Designing a nanobody against 4a-hydroxytetrahydrobiopterin dehydratase

A lysine stands beside a patch of leucines and alanines on a helical face of our target, the 4a-hydroxytetrahydrobiopterin dehydratase from Bacteroidota. It offers a binder both a charged tip and a long hydrocarbon stem.

Here is the target: MYWNKEEEKISKEFTFKNFKEALNFVNQVGELAEAMNHHPDILLHDYKKVTISLTSHDKGHVTDRDHQLASKIDALV

And here is the starting nanobody: QVQLQESGGGLVQPGGSLRLSCAASGSIASFSLLGWYRQPPGKQREWVATILSSGITLYADSVKGRFAISRDNAKNTVYLQMNDLKPEDTAVYYCNAESEDLDSWGQGTQVTVSS

A model of the two together, with the target as the first chain:
Amino acid sequence: MYWNKEEEKISKEFTFKNFKEALNFVNQVGELAEAMNHHPDILLHDYKKVTISLTSHDKGHVTDRDHQLASKIDALV
Amino acid sequence: QVQLQESGGGLVQPGGSLRLSCAASGSIASFSLLGWYRQPPGKQREWVATILSSGITLYADSVKGRFAISRDNAKNTVYLQMNDLKPEDTAVYYCNAESEDLDSWGQGTQVTVSS
């Protein structure tokens, strides 16, 4: 599973069969984010695509907490 | 802070099964994340499985399809059913409970998978 590494964030685009499945994924990511008190940027776009972006805003860069959340997000699919 | 106590570890042959239990000294219903991690010999601790308060279960790729996490809120206990065990599953297994402000760990239980 590959997350794109950028200067101050990591990101990944997920593609689903339809809008309902994409929206369900967004809600599951939201539950995980609340449970970890660590909130990604979430973009549902192009009908069935979701882009997740992670960074630690208080640090201004990617931390281990971002990688932990990324691993759990990957496990949702 | 809740106290966590793992049990159920031991020596098992490849292909065998074990069920780990994690008993909590208080309510687990209030924790947003309950889970299992493991530390193989000479390696860093790694994530194994998570169960959310909603009932969503998540697994590391290395154990998906072989391990099952569950919880019993009435007994304040988290379980890990481990099937089709392999030598690479040998590790100390740790129970973890997280909430917004708390992060509690058990002392660990040894699982050894050896032919």
């Amino acid at each position: 599973m590959y997350w794109n590494k950028e200067e101050e964030k990591i990101s990944k685009e997920f593609t689903f069969k339809n809008f309902k499945e994409a929206l369900n994924f967004v809600n599951q990511v939201g539950e995980l984010a609340e449970a970890m008190n660590h909130h990604p940027d979430i973009l549902l776009h192009d009908y069935k695509k979701v882009t997740i972006s992670l960074t630690s805003h208080d640090k201004g860069h990617v931390t281990d907490r971002d990688h932990q959340l990324a691993s759990k997000i990957d496990a949702l699919v | 802070q809740v106290q966590l106590q793992e049990s159920g570890g031991g020596l098992v042959q490849p292909g065998g099964s074990l069920r780990l239990s994690c008993a909590a000294s208080g309510s687990i219903a209030s924790f947003s994340l309950l889970g299992w991690y493991r530390q193989p010999p000479g390696k860093q601790r790694e994530w194994v499985a998570t169960i959310l308060s909603s009932g969503i279960t998540l697994y590391a790729d290395s154990v998906k399809g072989r391990f099952a996490i569950s919880r019993d809120n009435a007994k304040n206990t988290v379980y890990l059913q481990m099937n089709d065990l392999k030598p690479e599953d040998t590790a100390v297994y740790y129970c973890n409970a997280e909430s917004e402000d708390l992060d509690s760990w058990g002392q660990g239980t040894q699982v050894t998978v050896s032919s």

We number each chain sequentially, without an antibody scheme, which makes that lysine target K72. In the binder's framework, Y37 hydrogen-bonds to it, while W47 lies against it and target A75. The binder's CDR1 meets target A35 and M36, its CDR2 covers target Q28, E31, L32, A75 and L76, and E98 in its CDR3 forms a salt bridge with target R65.

Every structure and outcome here is computed rather than measured. Each round makes replacements in the best design so far, which we call the reference.

1. Does S32→D/L33→V/S54→F/L58→F retain less predicted affinity than the starting design? Yes, far less. In the reference, binder S32 and S54 hydrogen-bond to the target's A35 backbone and E31 respectively, while both leucines cover nonpolar surface. The variant cannot be placed reliably on the target, so we cannot tell which replacement does the damage.

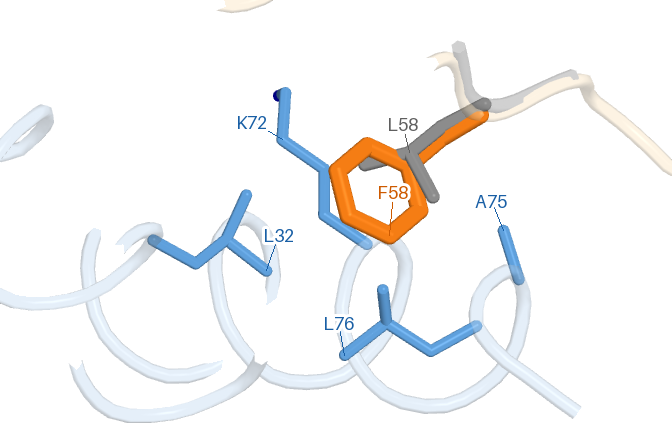
L58→F laid onto the reference pose near target L32, K72, A75 and L76, with the old side chain gray, the new one orange and target residues blue. Dashes in these pictures mark polar contacts in a single prediction; the discussion ignores those that don't recur across predictions.

2. Is L33→F/L52→F/S54→T/E100→Y favourable or unfavourable for predicted binding? Strongly unfavourable. Binder L33 starts against target A35 and M36, and binder L52 against target E31 and L32. Rings may be too bulky there, but with four replacements and no trustworthy model of the complex, that remains a guess.

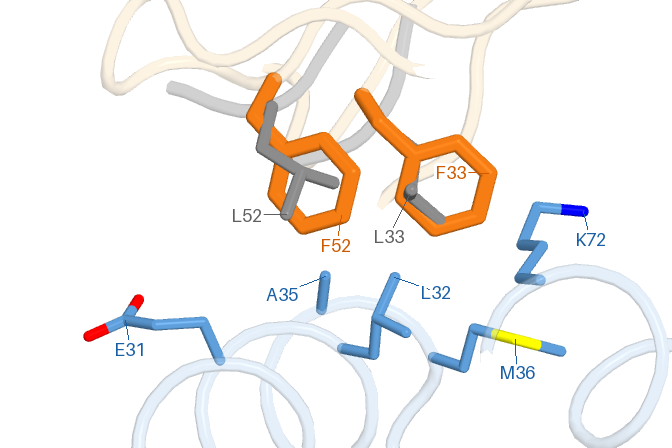
L52→F and L33→F with target E31, L32, A35, M36 and K72.

3. Is I56→L predicted to strengthen or weaken binding? To strengthen it, and this becomes the reference. Isoleucine rests on target Q28, whereas leucine only brushes target Q28, E31 and L76, and binder S54 loses its backbone hydrogen bond to target E31. These contacts do not explain the gain.

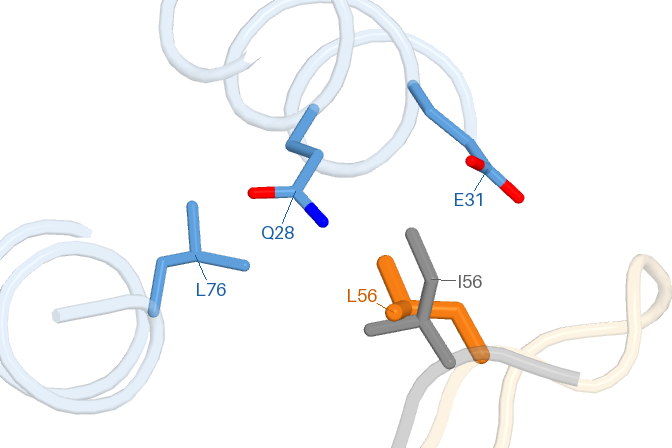
I56→L with target Q28, E31 and L76.

4. Does S32→D/L33→T/Y59→L/E98→Y keep less computed affinity than the reference? Yes, much less. The replacements put a charge where binder S32 bonds to the target backbone, add polarity beside target A35 and M36, and remove the acid that pairs with target R65. Any of these could matter, and no dependable binding arrangement emerges to separate them.

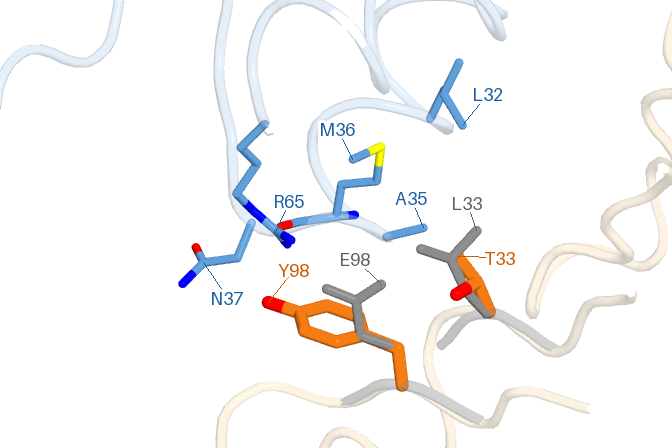
E98→Y and L33→T laid onto the reference pose, with target L32, A35, M36, N37 and R65.

5. Would you call T50→Q favourable or unfavourable? Unfavourable, by prediction. Threonine sits against target K72, and glutamine makes a hydrogen bond to it, but the salt bridge between binder E98 and target R65 disappears. Perhaps accommodating the longer side chain shifts the binder, so that a new bond here costs another elsewhere.

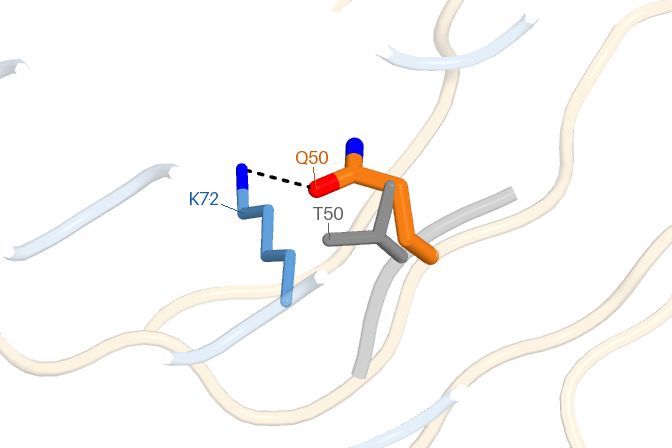
T50→Q with target K72.

6. Should we expect L56→A/Y59→S to strengthen or weaken binding? It is predicted to weaken it greatly. Binder A56 makes no lasting contact, and binder L58 comes away from target L32. Binder position 59 grazes target A75 either way, so the shortening at 56 is the likelier cause, though it is not tested alone.

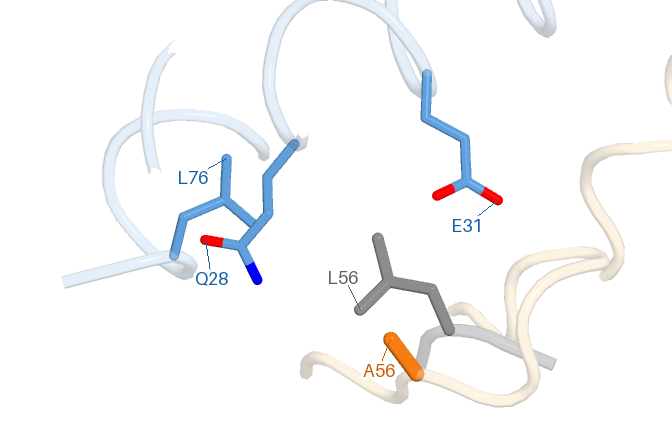
L56→A with target Q28, E31 and L76.

7. Does T50→S retain less modelled affinity than the reference? No, it holds more, and we carry it forward. Serine touches target K72 more lightly than threonine does, and binder L33 eases off target A35. Taken with the glutamine result, this suggests that space beside the lysine is tight and suits a small side chain.

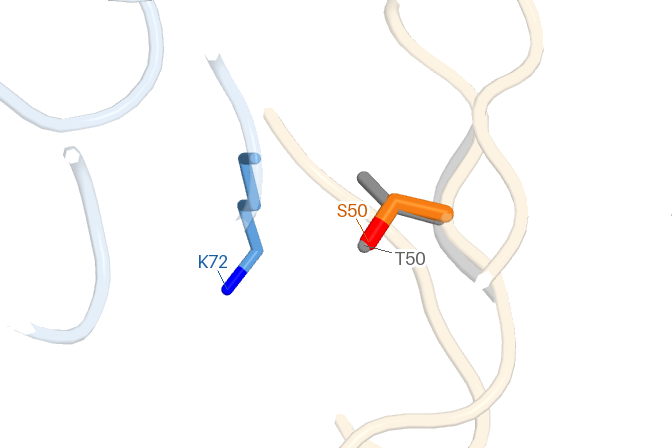
T50→S with target K72.

8. Is L58→V favourable or unfavourable for binding? Neither; it looks neutral in the prediction, and the reference keeps its leucine. Valine holds on to target A75 and L76 but no longer reaches target L32. Apparently a slightly shorter hydrophobic side chain covers enough of this patch.

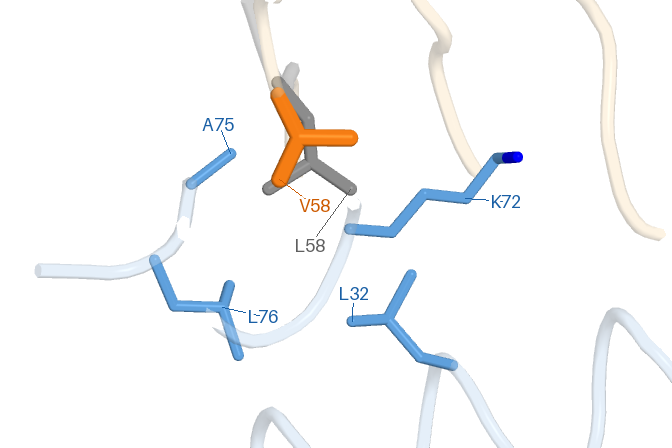
L58→V with target L32, K72, A75 and L76.

9. Is S54→G/L56→K predicted to tighten or loosen binding? To loosen it. Glycine gives up the hydrogen bond to target E31, and lysine only skims target Q28 and L76. Binder L52 loses target L32, and binder L58 loses target A75 and L76. New framework contacts with target Q68 and S71 seem too little to repay that hydrophobic loss.

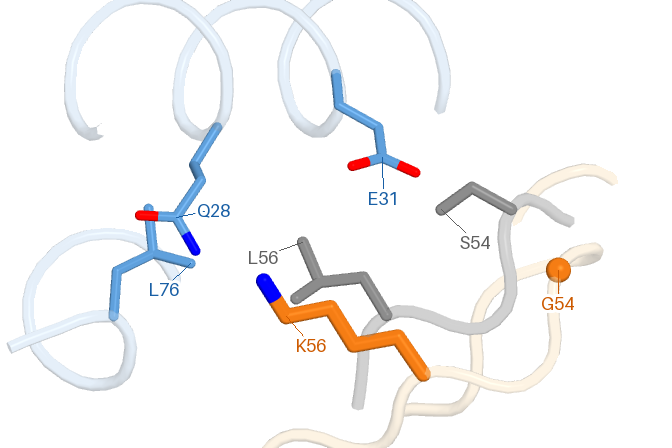
L56→K and S54→G with target Q28, E31 and L76.

10. Does L52→I/L58→V hold less predicted affinity than the reference? No, it holds more, and both replacements stay. Binder I52 keeps target E31 and A35 but releases target L32, while binder L56 settles onto target L32 and L76. Binder V58 meets target K72, binder Y37 loses its bond to that lysine, and binder K64 bonds to the target's A75 backbone. Since valine alone looks neutral, the gain probably comes from isoleucine or from the pairing.

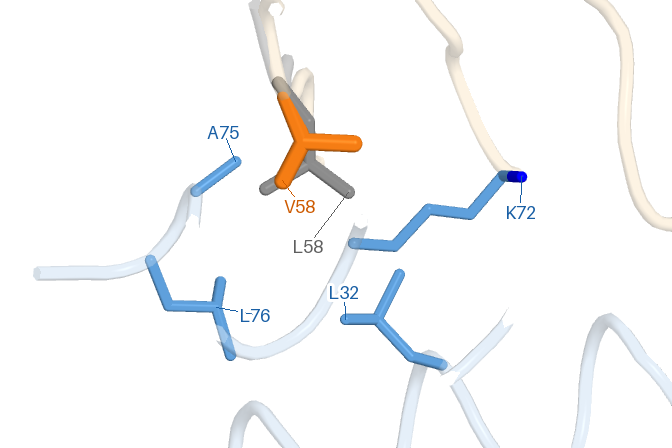
L58→V, one of this round's replacements, with target L32, K72, A75 and L76.

11. Does S54→G/E100→K help or hurt computed binding? Neither, so the reference stands. Glycine again forfeits the hydrogen bond to target E31, while binder position 100 lies against target N37 with either charge. That bond may be dispensable, unless the two replacements offset each other.

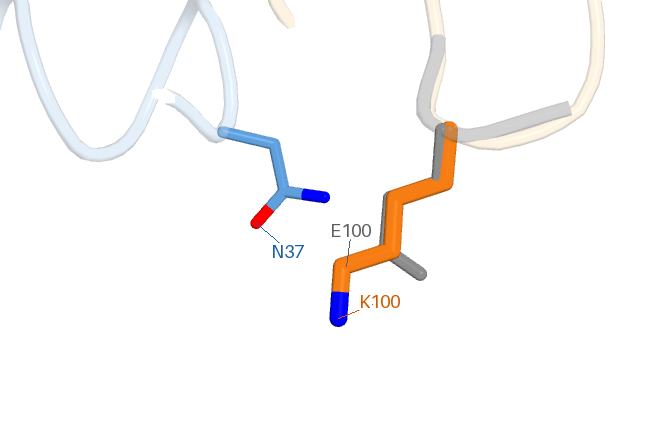
E100→K with target N37.

12. Is S32→A/S50→K/L56→W/Y59→N expected to strengthen or weaken binding? To weaken it severely. The binder loses the S32 hydroxyl, gains a long positive side chain beside target K72, and carries a large ring where leucine fits against target Q28, L32 and L76. Repulsion and crowding are plausible, but the variant's placement is too uncertain to show either.

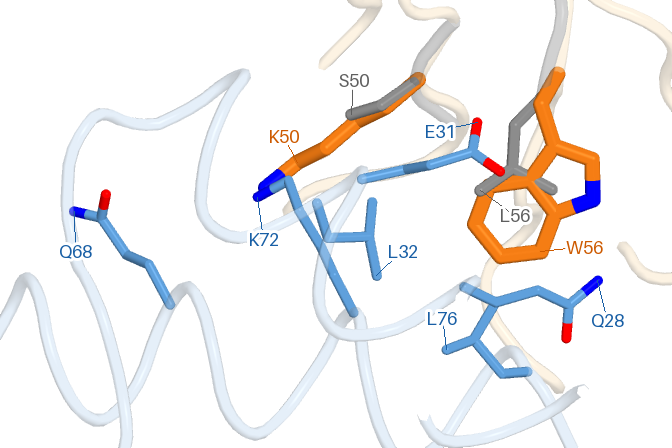
L56→W and S50→K laid onto the reference pose, with target Q28, E31, L32, Q68, K72 and L76.

13. Does S54→V/V58→A retain less predicted affinity? Yes, by a wide margin. Binder V54 leans on target E31 with no hydroxyl to offer it, and binder A58 scarcely reaches target K72, A75 and L76. Target L32 also passes from binder L56 to binder I52. Alanine may be too small for its patch, though valine against an acid could share the blame.

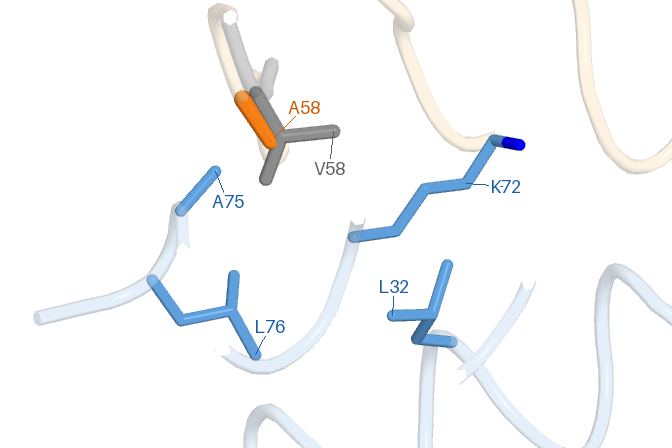
V58→A with target L32, K72, A75 and L76.

14. Is S32→I/S54→H favourable or unfavourable in the model? Very unfavourable. Isoleucine still contacts target A35 but cannot bond to its backbone, and histidine hardly meets target E31. Binder L56 also leaves target L32, and the salt bridge to target R65 breaks. The small serines probably allow a close approach that these larger residues prevent.

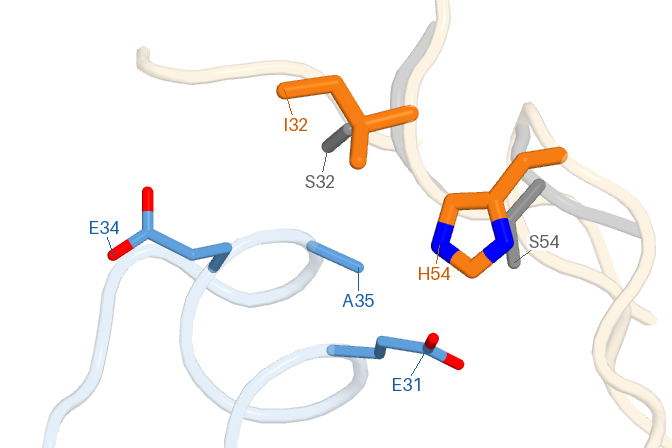
S32→I and S54→H with target E31, E34 and A35.

15. Is F31→M/T57→I/Y59→V/E98→F predicted to strengthen or weaken binding? To strengthen it, and all four enter the reference. Binder position 98 trades its salt bridge with target R65 for contact with target M36, a natural partner for an aromatic ring. The other three make little or no contact. Binder Y37 regains its bond to target K72, binder V58 reaches target L32, and binder D101 bonds to target N37, although binder K64 loses some contact with target A75 and V77. Phenylalanine is a tempting explanation, but no variant isolates it.

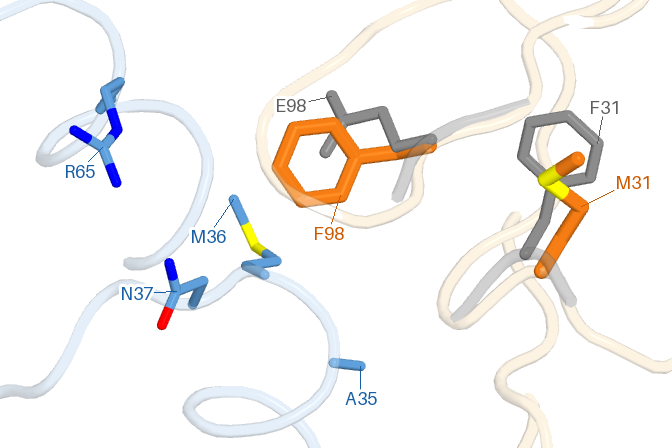
E98→F and F31→M with target A35, M36, N37 and R65.

16. Does L33→F/V58→Y keep less computed affinity than the reference? Yes, far less. Binder V58 nestles among target L32, K72, A75 and L76, and binder L33 lightly meets target A35, M36 and K72. With rings at both positions, no convincing complex emerges. As in rounds 1 and 2, we may suspect a lack of room.

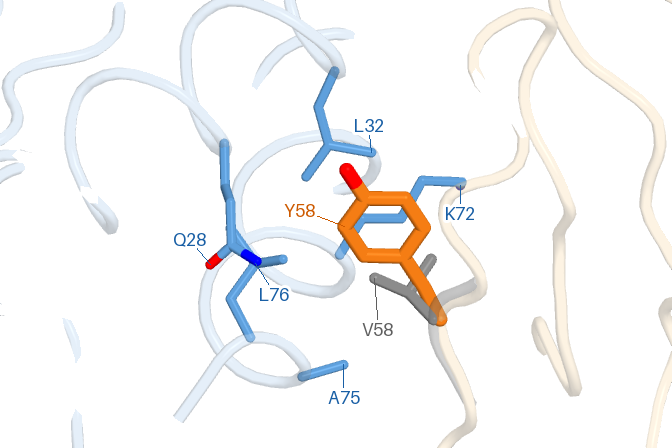
V58→Y laid onto the reference pose, with target Q28, L32, K72, A75 and L76.

17. Should I52→N/L56→R strengthen or weaken predicted binding? It weakens it sharply. Both new side chains engage target E31, asparagine by a hydrogen bond and arginine by a salt bridge, and the binder sits differently. These polar links seem a poor exchange for the old side chains' hydrophobic contacts with target L32, A35 and L76.

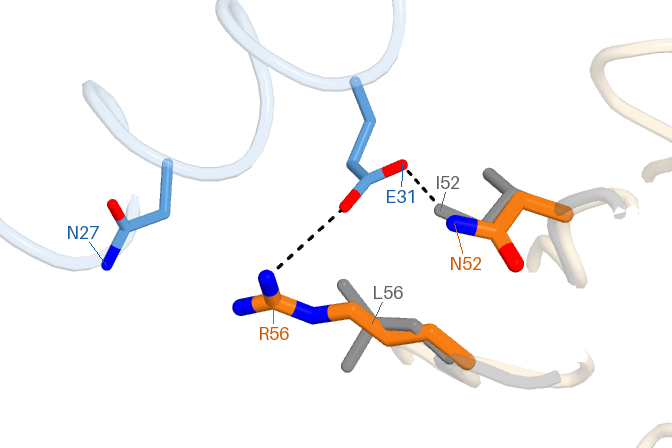
L56→R and I52→N with target N27 and E31, the old binder laid onto the new pose.

The best design is therefore that of round 15, predicted to bind far better than the start through a confidently modelled interface. It carries F31→M/T50→S/L52→I/I56→L/T57→I/L58→V/Y59→V/E98→F.

Its sequence is: QVQLQESGGGLVQPGGSLRLSCAASGSIASMSLLGWYRQPPGKQREWVASIISSGLIVVADSVKGRFAISRDNAKNTVYLQMNDLKPEDTAVYYCNAFSEDLDSWGQGTQVTVSS

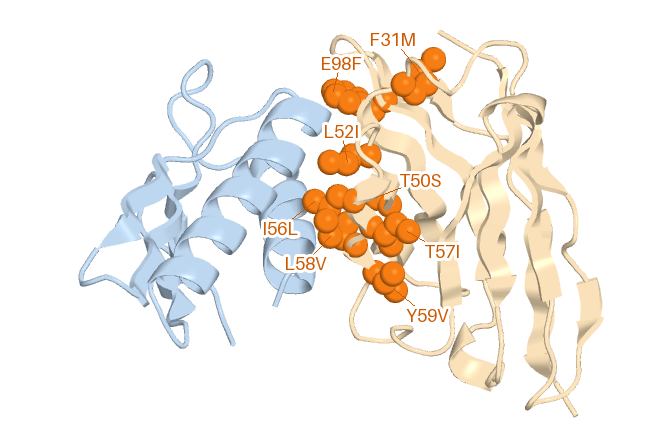
The whole final complex, with the target pale blue, the binder pale orange and the side chains that differ from the start as orange spheres.

So what does this target want from a binder? The predictions favour medium-sized aliphatic side chains at binder positions 52, 56 and 58, covering target L32, A35, A75 and L76. Around target K72, they favour a small serine at binder position 50, alongside binder Y37 and W47, which are never varied. Binder F98 against target M36 belongs to the best combination, though its own share is unknown. Hydrogen bonds complete the interface: binder S32 and K64 to the target backbone, binder D101 to target N37, and binder S54, perhaps dispensably, to target E31.

The predictions disfavour long side chains at binder position 50, bulky ones at 32 and 54, rings at 33, 52, 56 and 58, and alanine or polar residues in the aliphatic cluster. Most of these warnings rest on combined replacements, but together they suggest preserving a close hydrophobic fit before adding a new polar bond.